# Design review: a nanobody against DegU

The nanobody covered a largely helical surface of the transcriptional regulatory protein DegU, from Bacteroidota, where hydrophobic side chains lay among charged residues and neighbouring loops. All structures and outcomes here were computed, with no experimental support.

Target sequence: MHKIKILMIEDRKIMRDTIKILLKKTNEIEIVSEADNGEEGLERAIETSADVILLDINLPFMNGFEVAEKVLKINPDKKVLVYSIHNSEYYVAKMFNLGVKGYALKDDSFDFLVEAIKAVYKGKTIISNQIEFKHIRKENLLQIPLQV

Starting nanobody: QVQLQESGGGLVQAGGSLRLSCAASGGDFDFGIMAWFRQAPGKAREFAAGILLIGDSADYEDSVKGRFTISRDNAKNTMYLQMNSLKPEDTAVYYCAAISLQNILLDSLGKYADYWGKGTQVTVSS

A model of the two together, with the target as the first chain:
Amino acid sequence: MHKIKILMIEDRKIMRDTIKILLKKTNEIEIVSEADNGEEGLERAIETSADVILLDINLPFMNGFEVAEKVLKINPDKKVLVYSIHNSEYYVAKMFNLGVKGYALKDDSFDFLVEAIKAVYKGKTIISNQIEFKHIRKENLLQIPLQV
Amino acid sequence: QVQLQESGGGLVQAGGSLRLSCAASGGDFDFGIMAWFRQAPGKAREFAAGILLIGDSADYEDSVKGRFTISRDNAKNTMYLQMNSLKPEDTAVYYCAAISLQNILLDSLGKYADYWGKGTQVTVSS
Repeated sequence: MHKIKILMIEDRKIMRDTIKILLKKTNEIEIVSEADNGEEGLERAIETSADVILLDINLPFMNGFEVAEKVLKINPDKKVLVYSIHNSEYYVAKMFNLGVKGYALKDDSFDFLVEAIKAVYKGKTIISNQIEFKHIRKENLLQIPLQV
Repeated sequence: QVQLQESGGGLVQAGGSLRLSCAASGGDFDFGIMAWFRQAPGKAREFAAGILLIGDSADYEDSVKGRFTISRDNAKNTMYLQMNSLKPEDTAVYYCAAISLQNILLDSLGKYADYWGKGTQVTVSS
């Protein structure tokens, strides 16, 4: 059985361990690499053979916007799913402009995280339903091309 | 209603030890994470230690690593904080906090919890 392979970039050990345990129970998704800061996260994201990069924004040394920007400049085909506490349409827009494929919130259900990982793996885009788009049209985010 | 009750605080000389307890009661609950926070006079409340209840993973703030040990007893719904080699700067009100399984993935152990205790005072004299 082929499992979706994840590189997880998250600075809190207890959070990393929680995500690993919960994803292991799915039998569909496994964490194959981890980083606890943005600088190591960037190095691993460039080298990784993981299918999806699960990326937090709040990281020491290099934040998730910088990690996403640098990874996707080197390889625009990397599949990045942001997993954040930040419920902001502007953060979503900034990430999608960098070429990120998904944006999930940490207060979304665990089932939604699994759905988001699968969607991004399949080449689809996904955004948490909890994000209210008051000033930015969601459809425009889905049509923003990557800059090379 | 879920209630968290801290105990074990008190006055201790520098270099001494204390063991804090946090007992959970009231209603049915299924915690994913339990943690200790502390608030020194004039400072913000800060994370000290946490434990993942669906495994044995623990995490500590750097200033307490090697001196504090978090543990739990599932049969009693009780979490413990063993504090050794106490320093005057450990003086604070210590709060028990818990995050339910539904909210376990919130990246806010420093800021978010579903439940908070009322706190227990720890005073370390020089």

Numbering runs sequentially along each chain, not by an antibody scheme, and all replacements were in the binder. At the start, its CDR2 loop lay against target residues from K13 to L22, while CDR3 shared that stretch and reached target Y83, D107 and F110.

## Step 1: I54M and L109Y

Variant I54M/L109Y behaved as a compromised binder in the predictions. Binder I54 in CDR2 had rested against target I21 and L22, and L109 in CDR3 against target I14. The variant could not be placed reliably. A longer side chain and an aromatic ring may have fitted these hydrophobic contacts poorly, and the starting design remained the running best.

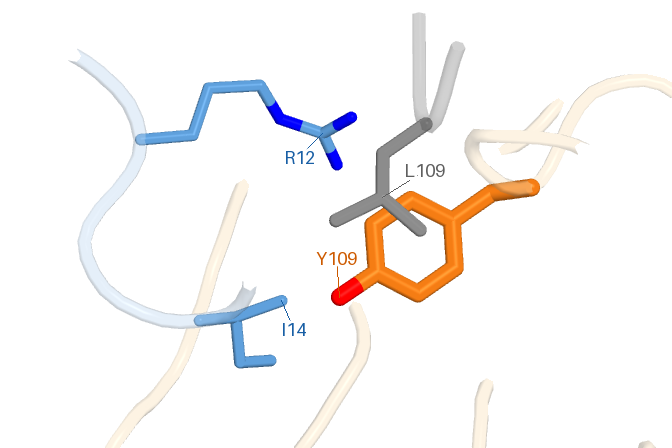
L109Y is shown near target R12 and I14, with the old side chain gray, the new one orange and target residues blue. Only one of the repeated predictions is pictured each time, with dashes for its possible hydrogen bonds; a bond that most other predictions lack is treated as absent in the text.

## Step 2: I54V, S57F and D107N

The I54V/S57F/D107N variant was predicted to bind far less strongly than the running best, and had no dependable pose. Valine shortened the side chain facing target I21 and L22. Phenylalanine removed the hydroxyl of CDR2 residue S57, which had hydrogen-bonded to target K13 and D17. Asparagine neutralized CDR3 residue D107, which had grazed target R12, M15, I85 and K106. Lost polar complementarity was a plausible cause.

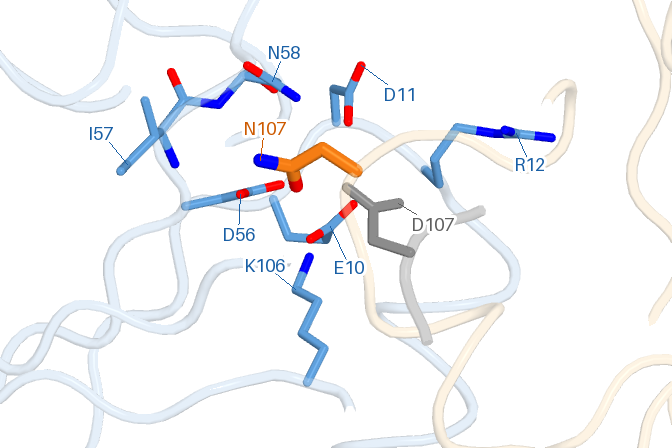
D107N is laid onto the earlier pose, among target residues including E10, R12, D56 and K106.

## Step 3: S57T and L106K

Versus the running best, S57T/L106K was predicted to be the stronger binder. Binder T57 kept the hydrogen bond to target D17 and still touched target K13, though without hydrogen bonding. In CDR3, L106 had merely leaned on target D107, whereas lysine formed a salt bridge with it. Giving that carboxylate a positive partner probably helped, although the effects were not separated. Both replacements were carried forward.

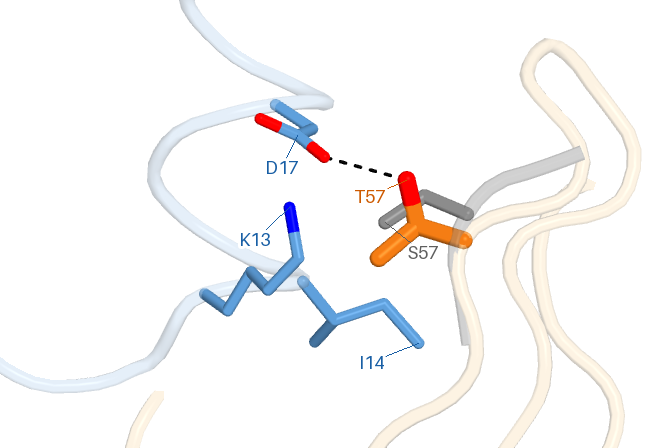
S57T is shown with target K13, I14 and D17.

## Step 4: D59G and L109Y

Calculations indicated that D59G/L109Y disfavored complex formation. Binder D59 in CDR2 had lain against target I14, while glycine made no lasting contact. Binder L109, by now against target I85, became a tyrosine that only brushed target I14. Binder L52 also lost target T18. New contacts from binder L101 to target T18 and L22, and from Q102 to target F110, apparently did not compensate.

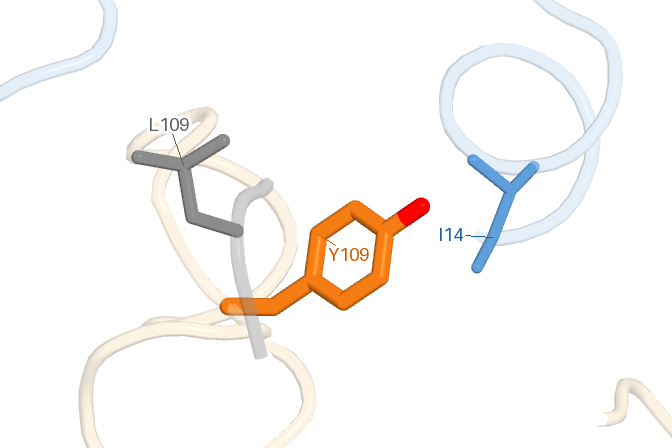
L109Y is shown near target I14, with the old binder laid onto the new pose.

## Step 5: D59M and I104T

In the models, D59M/I104T performed far worse than the running best. Binder D59 had met target I14, and I104 in CDR3 had met target T18. No trustworthy complex emerged. Threonine may have been too polar for a site that had held a hydrocarbon, but losing the aspartate could also have mattered.

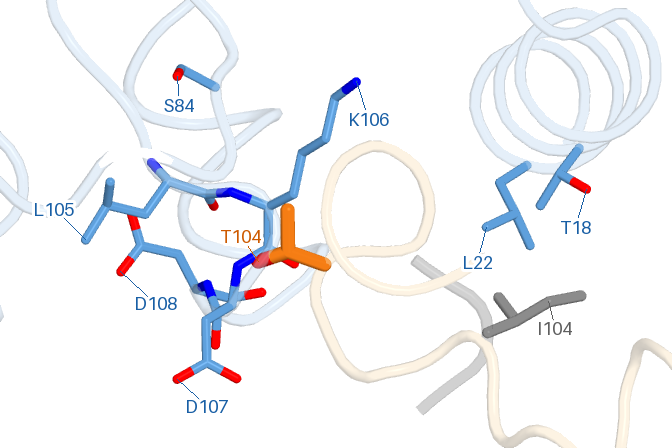
I104T is laid onto the earlier pose, with target residues including T18 and L22.

## Step 6: S108F and L109G

With S108F/L109G, predicted binding held steady. In CDR3, S108 gave up its hydrogen bond to target K106, and L109 its contact with target I85. Both new residues only skimmed target R12, which suggested that neither original contact was essential. The running best was retained.

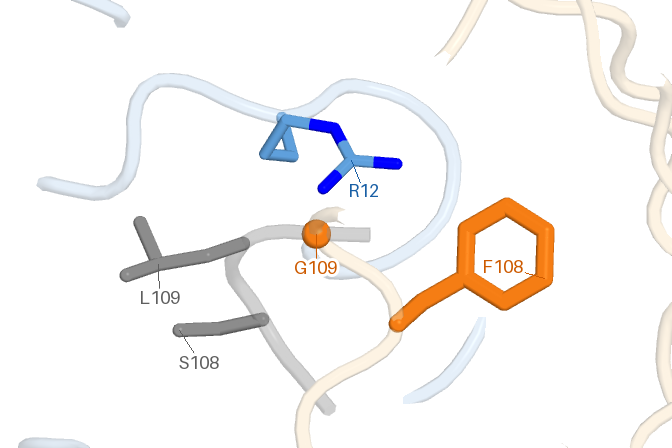
S108F and L109G are shown near target R12, with the old binder laid onto the new pose.

## Step 7: T57P and I104R

Variant T57P/I104R was modelled as a severely compromised binder. Proline removed the hydroxyl and backbone NH from the residue that had hydrogen-bonded to target D17. Arginine put a long, charged side chain where isoleucine had met target T18. Either could have been disruptive, but there was no reliable pose to show how.

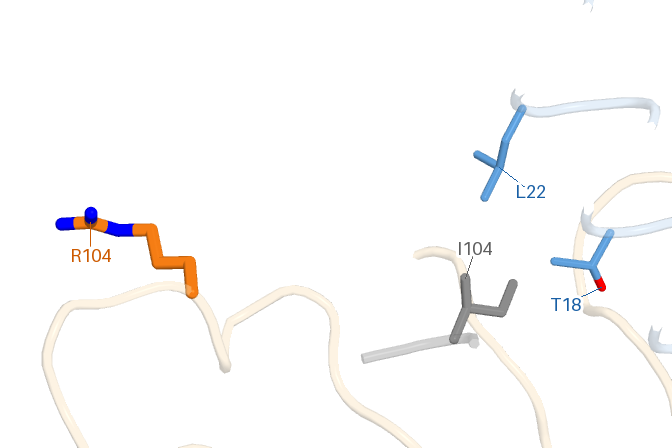
I104R is laid onto the earlier pose beside target T18 and L22.

## Step 8: I54E and S108L

The I54E/S108L variant was expected to bind less strongly than the running best. Binder E54 preserved the contact with target I21, presumably through its methylene groups. Binder L108 lost the serine's hydrogen bond to target K106 and only grazed target R12. Elsewhere, binder T57 sat less snugly against target D17, while binder L52, L101 and L105 gained target I21, L22 and I19, respectively. These mixed changes did not clearly explain the decline.

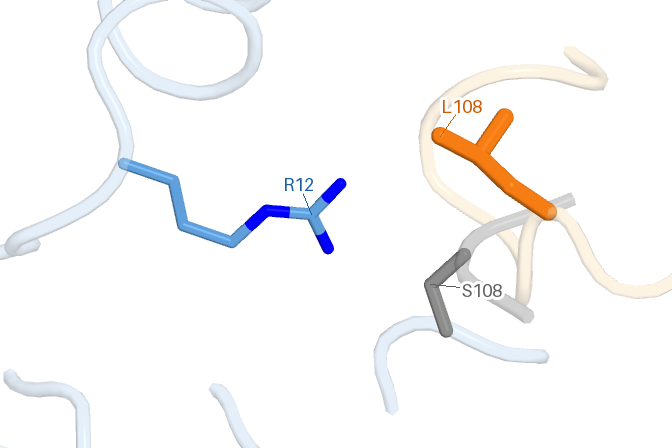
S108L is shown near target R12, with the old binder laid onto the new pose.

## Step 9: L52I and D59N

Versus the running best, L52I/D59N was computed to be much the weaker binder. In CDR2, L52 had spanned target I14, D17 and T18, and D59 had also touched target I14. Although both replacements were conservative, the variant found no convincing placement. This suggested sensitivity to branching at position 52, charge at 59, or both.

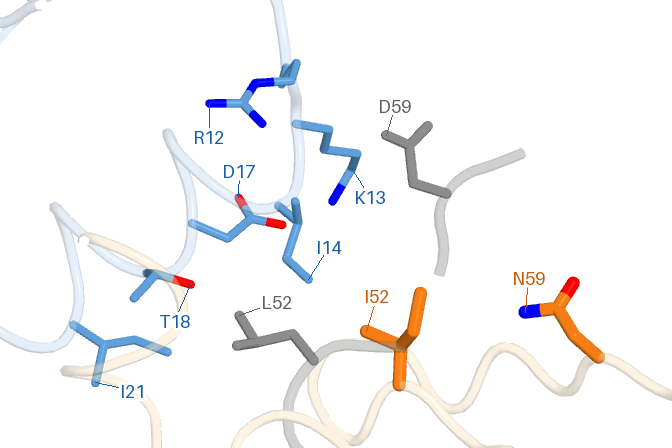
L52I and D59N are shown with target residues including I14, D17 and T18.

## Step 10: T57R and D59W

Calculations indicated that T57R/D59W strongly disfavored complex formation. Binder T57 had fitted against target K13 and D17, and D59 against target I14. Both new side chains were much larger, so crowding against the helix was plausible, as was repulsion between arginine and target K13. The pose was too uncertain to confirm either.

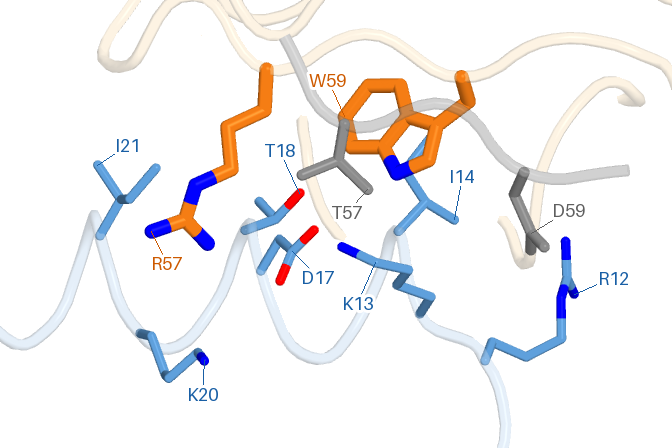
T57R and D59W are shown with target residues including K13, I14 and D17.

## Step 11: L105I and L109G

Against the target, L105I/L109G performed worse than the running best in the predictions. CDR3 residue L105 had nestled among target M15, T18, L22 and F110. Isoleucine lost target L22 but reached target I19, Y83 and K106, while glycine gave up target I85. Binder L101 gained target T18 and L22 as binder L52 left target T18. Because L109G had been tolerated in step 6, the altered shape at 105 was the likelier cause.

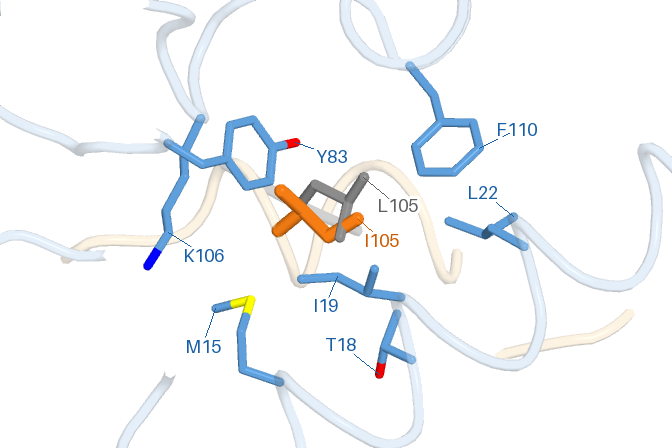
L105I is shown among target M15, T18, I19, L22, Y83, K106 and F110.

## Step 12: K106L and S108N

With K106L/S108N, predicted binding weakened sharply. The restored leucine touched target K106 and D107 but could not keep the salt bridge to the latter. Binder N108 lost the hydrogen bond to target K106 and scarcely reached target R12. A new salt bridge from binder D107 to target R12 did not rescue the variant. Since S108 had been replaceable in step 6, losing the lysine probably mattered more.

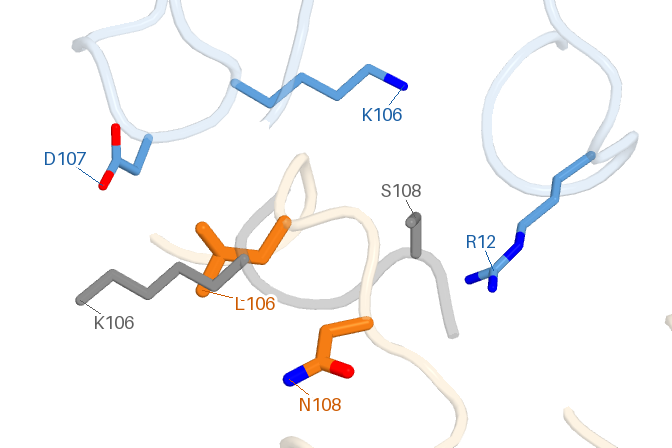
S108N and K106L are shown with target R12, K106 and D107, with the old binder laid onto the new pose.

## Step 13: I104L and L109Y

Variant I104L/L109Y behaved in the models as equivalent to the running best. Binder L104 kept target T18 and added target I14, while Y109 left target I85 for glancing contact with target R12 and I14. Binder L101 settled onto target T18, I21 and L22, but L52 lost target D17 and T18, and binder T57 loosened against target D17. Gains in CDR3 may have balanced losses in CDR2. Neither replacement was kept.

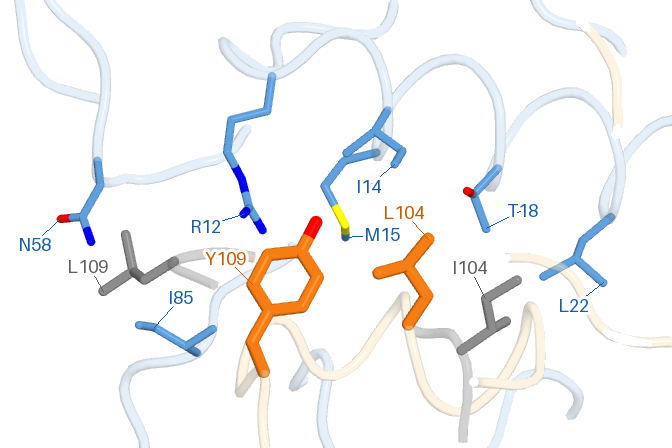
I104L and L109Y are shown with target residues including R12, I14, T18 and I85.

## Step 14: I54E, Q102E and S108D

The I54E/Q102E/S108D variant was predicted to bind more strongly than the running best. Binder E54 stayed against target I21. In CDR3, E102 met target F110 where glutamine had made no stable contact, and D108 disengaged from target K106. Binder L101 gained target T18 and L22, L105 gained target I19, and L52 lost target T18.

None of the new acidic residues formed a salt bridge with the target, so the benefit may have come from CDR3 seating better on the hydrophobic surface. All three replacements were carried forward, including I54E, which had been part of a losing pair in step 8.

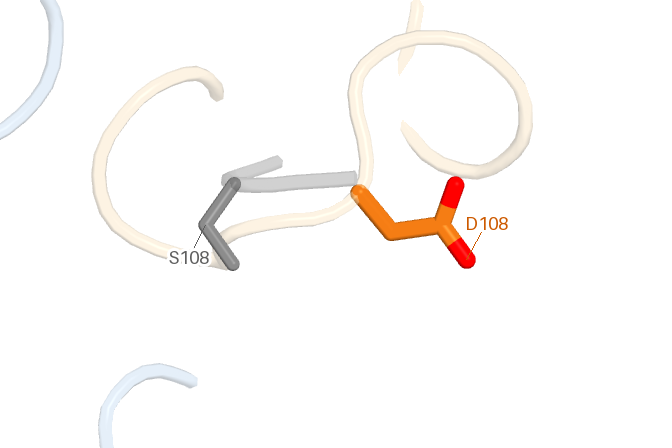
S108D is shown with the old binder laid onto the new pose and no target residue close enough to draw.

## Step 15: T57E, L105T and D107V

Versus the running best, T57E/L105T/D107V was by far the weaker predicted binder, with no credible pose. Glutamate brought negative charge to a position that had hydrogen-bonded to target D17. Threonine offered less hydrophobic surface where leucine had met target T18, I19, L22 and F110. Valine removed the carboxylate that had formed salt bridges with target R12 and K106, albeit close to the acidic target E10 and D56. Any of these could have contributed.

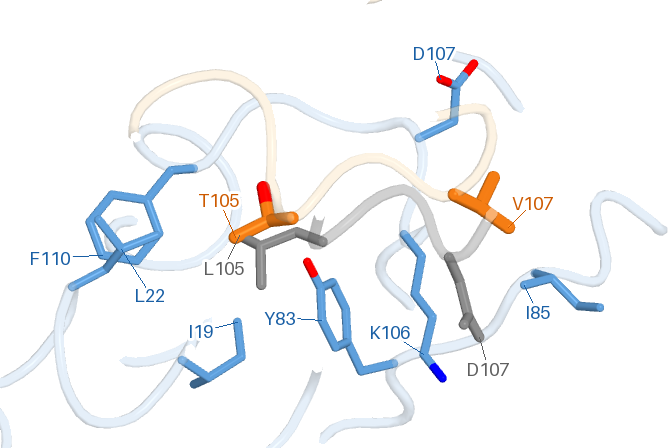
L105T and D107V are shown with target residues including I19, L22, I85, K106 and F110.

## Step 16: L52Q, E102K and L105Y

Calculations indicated that L52Q/E102K/L105Y heavily disfavored complex formation. Glutamine added polarity where binder L52 had touched target D17 and I21, and lysine reversed the charge beside target F110. Tyrosine may have been too large for the leucine's place among target T18, I19, L22 and F110. Without a reliable pose, the cause remained unresolved.

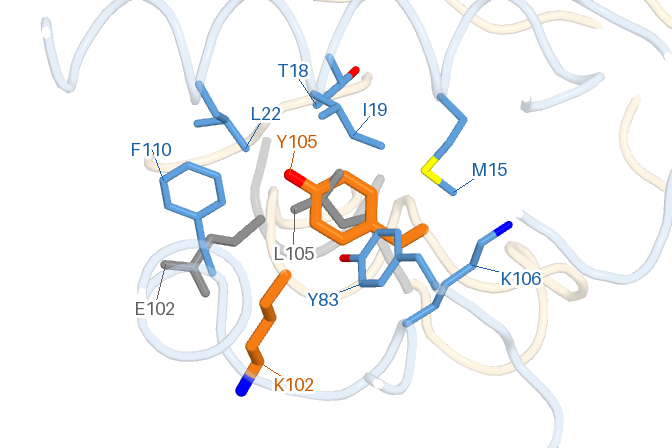
L105Y and E102K are shown with target residues including T18, I19, L22 and F110.

## Step 17: I33M and I104V

Against the target, I33M/I104V was predicted to perform better than the running best. In CDR1, M33 touched target I14 just as isoleucine had, and the smaller V104 retained target T18. Both stayed nonpolar and may have fitted more comfortably, but their unchanged partners did not explain the gain. Both replacements were kept.

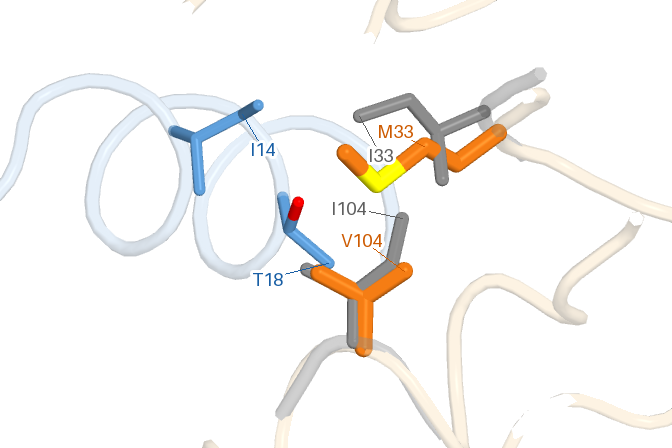
I104V and I33M are shown with target I14 and T18.

## The resulting design

The overall best combined I33M, I54E, S57T, Q102E, I104V, L106K and S108D. It had a confidently modelled interface and was predicted to bind far better than the starting nanobody.

Final sequence: QVQLQESGGGLVQAGGSLRLSCAASGGDFDFGMMAWFRQAPGKAREFAAGILLEGDTADYEDSVKGRFTISRDNAKNTMYLQMNSLKPEDTAVYYCAAISLENVLKDDLGKYADYWGKGTQVTVSS

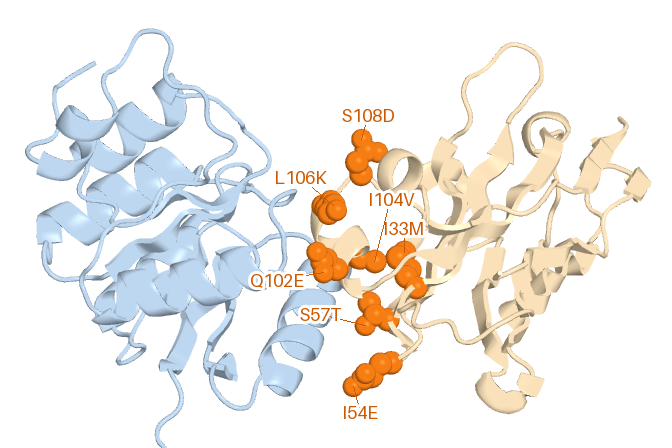
The final complex is shown with the target pale blue, the binder pale orange and side chains that differ from the start as orange spheres.

## What DegU wanted from a binder

Replacements always came in groups, so preferences at single positions remained inferences. The predictions favored an aliphatic CDR3 core over target T18, I19, I21, L22 and F110, built from binder L101, L105 and a nonpolar residue such as valine at 104. Binder E102 and E54 flanked it, against target F110 and I21. Binder M33, L52 and D59 surrounded target I14, and every variant that replaced L52, D59 or L105 fared worse.

Around that core, the predictions favored matched polar partners: a small hydroxyl residue at binder 57 for target D17, lysine at binder 106 for target D107, and aspartate at binder 107 for target R12 and K106. Binder positions 108 and 109 needed no firm target contact. The binder changes to avoid, on these predictions, were bulk, charge or proline at 57, polar residues at 104, reshaping the leucines at 52 and 105, and removing the charges at 59, 106 or 107.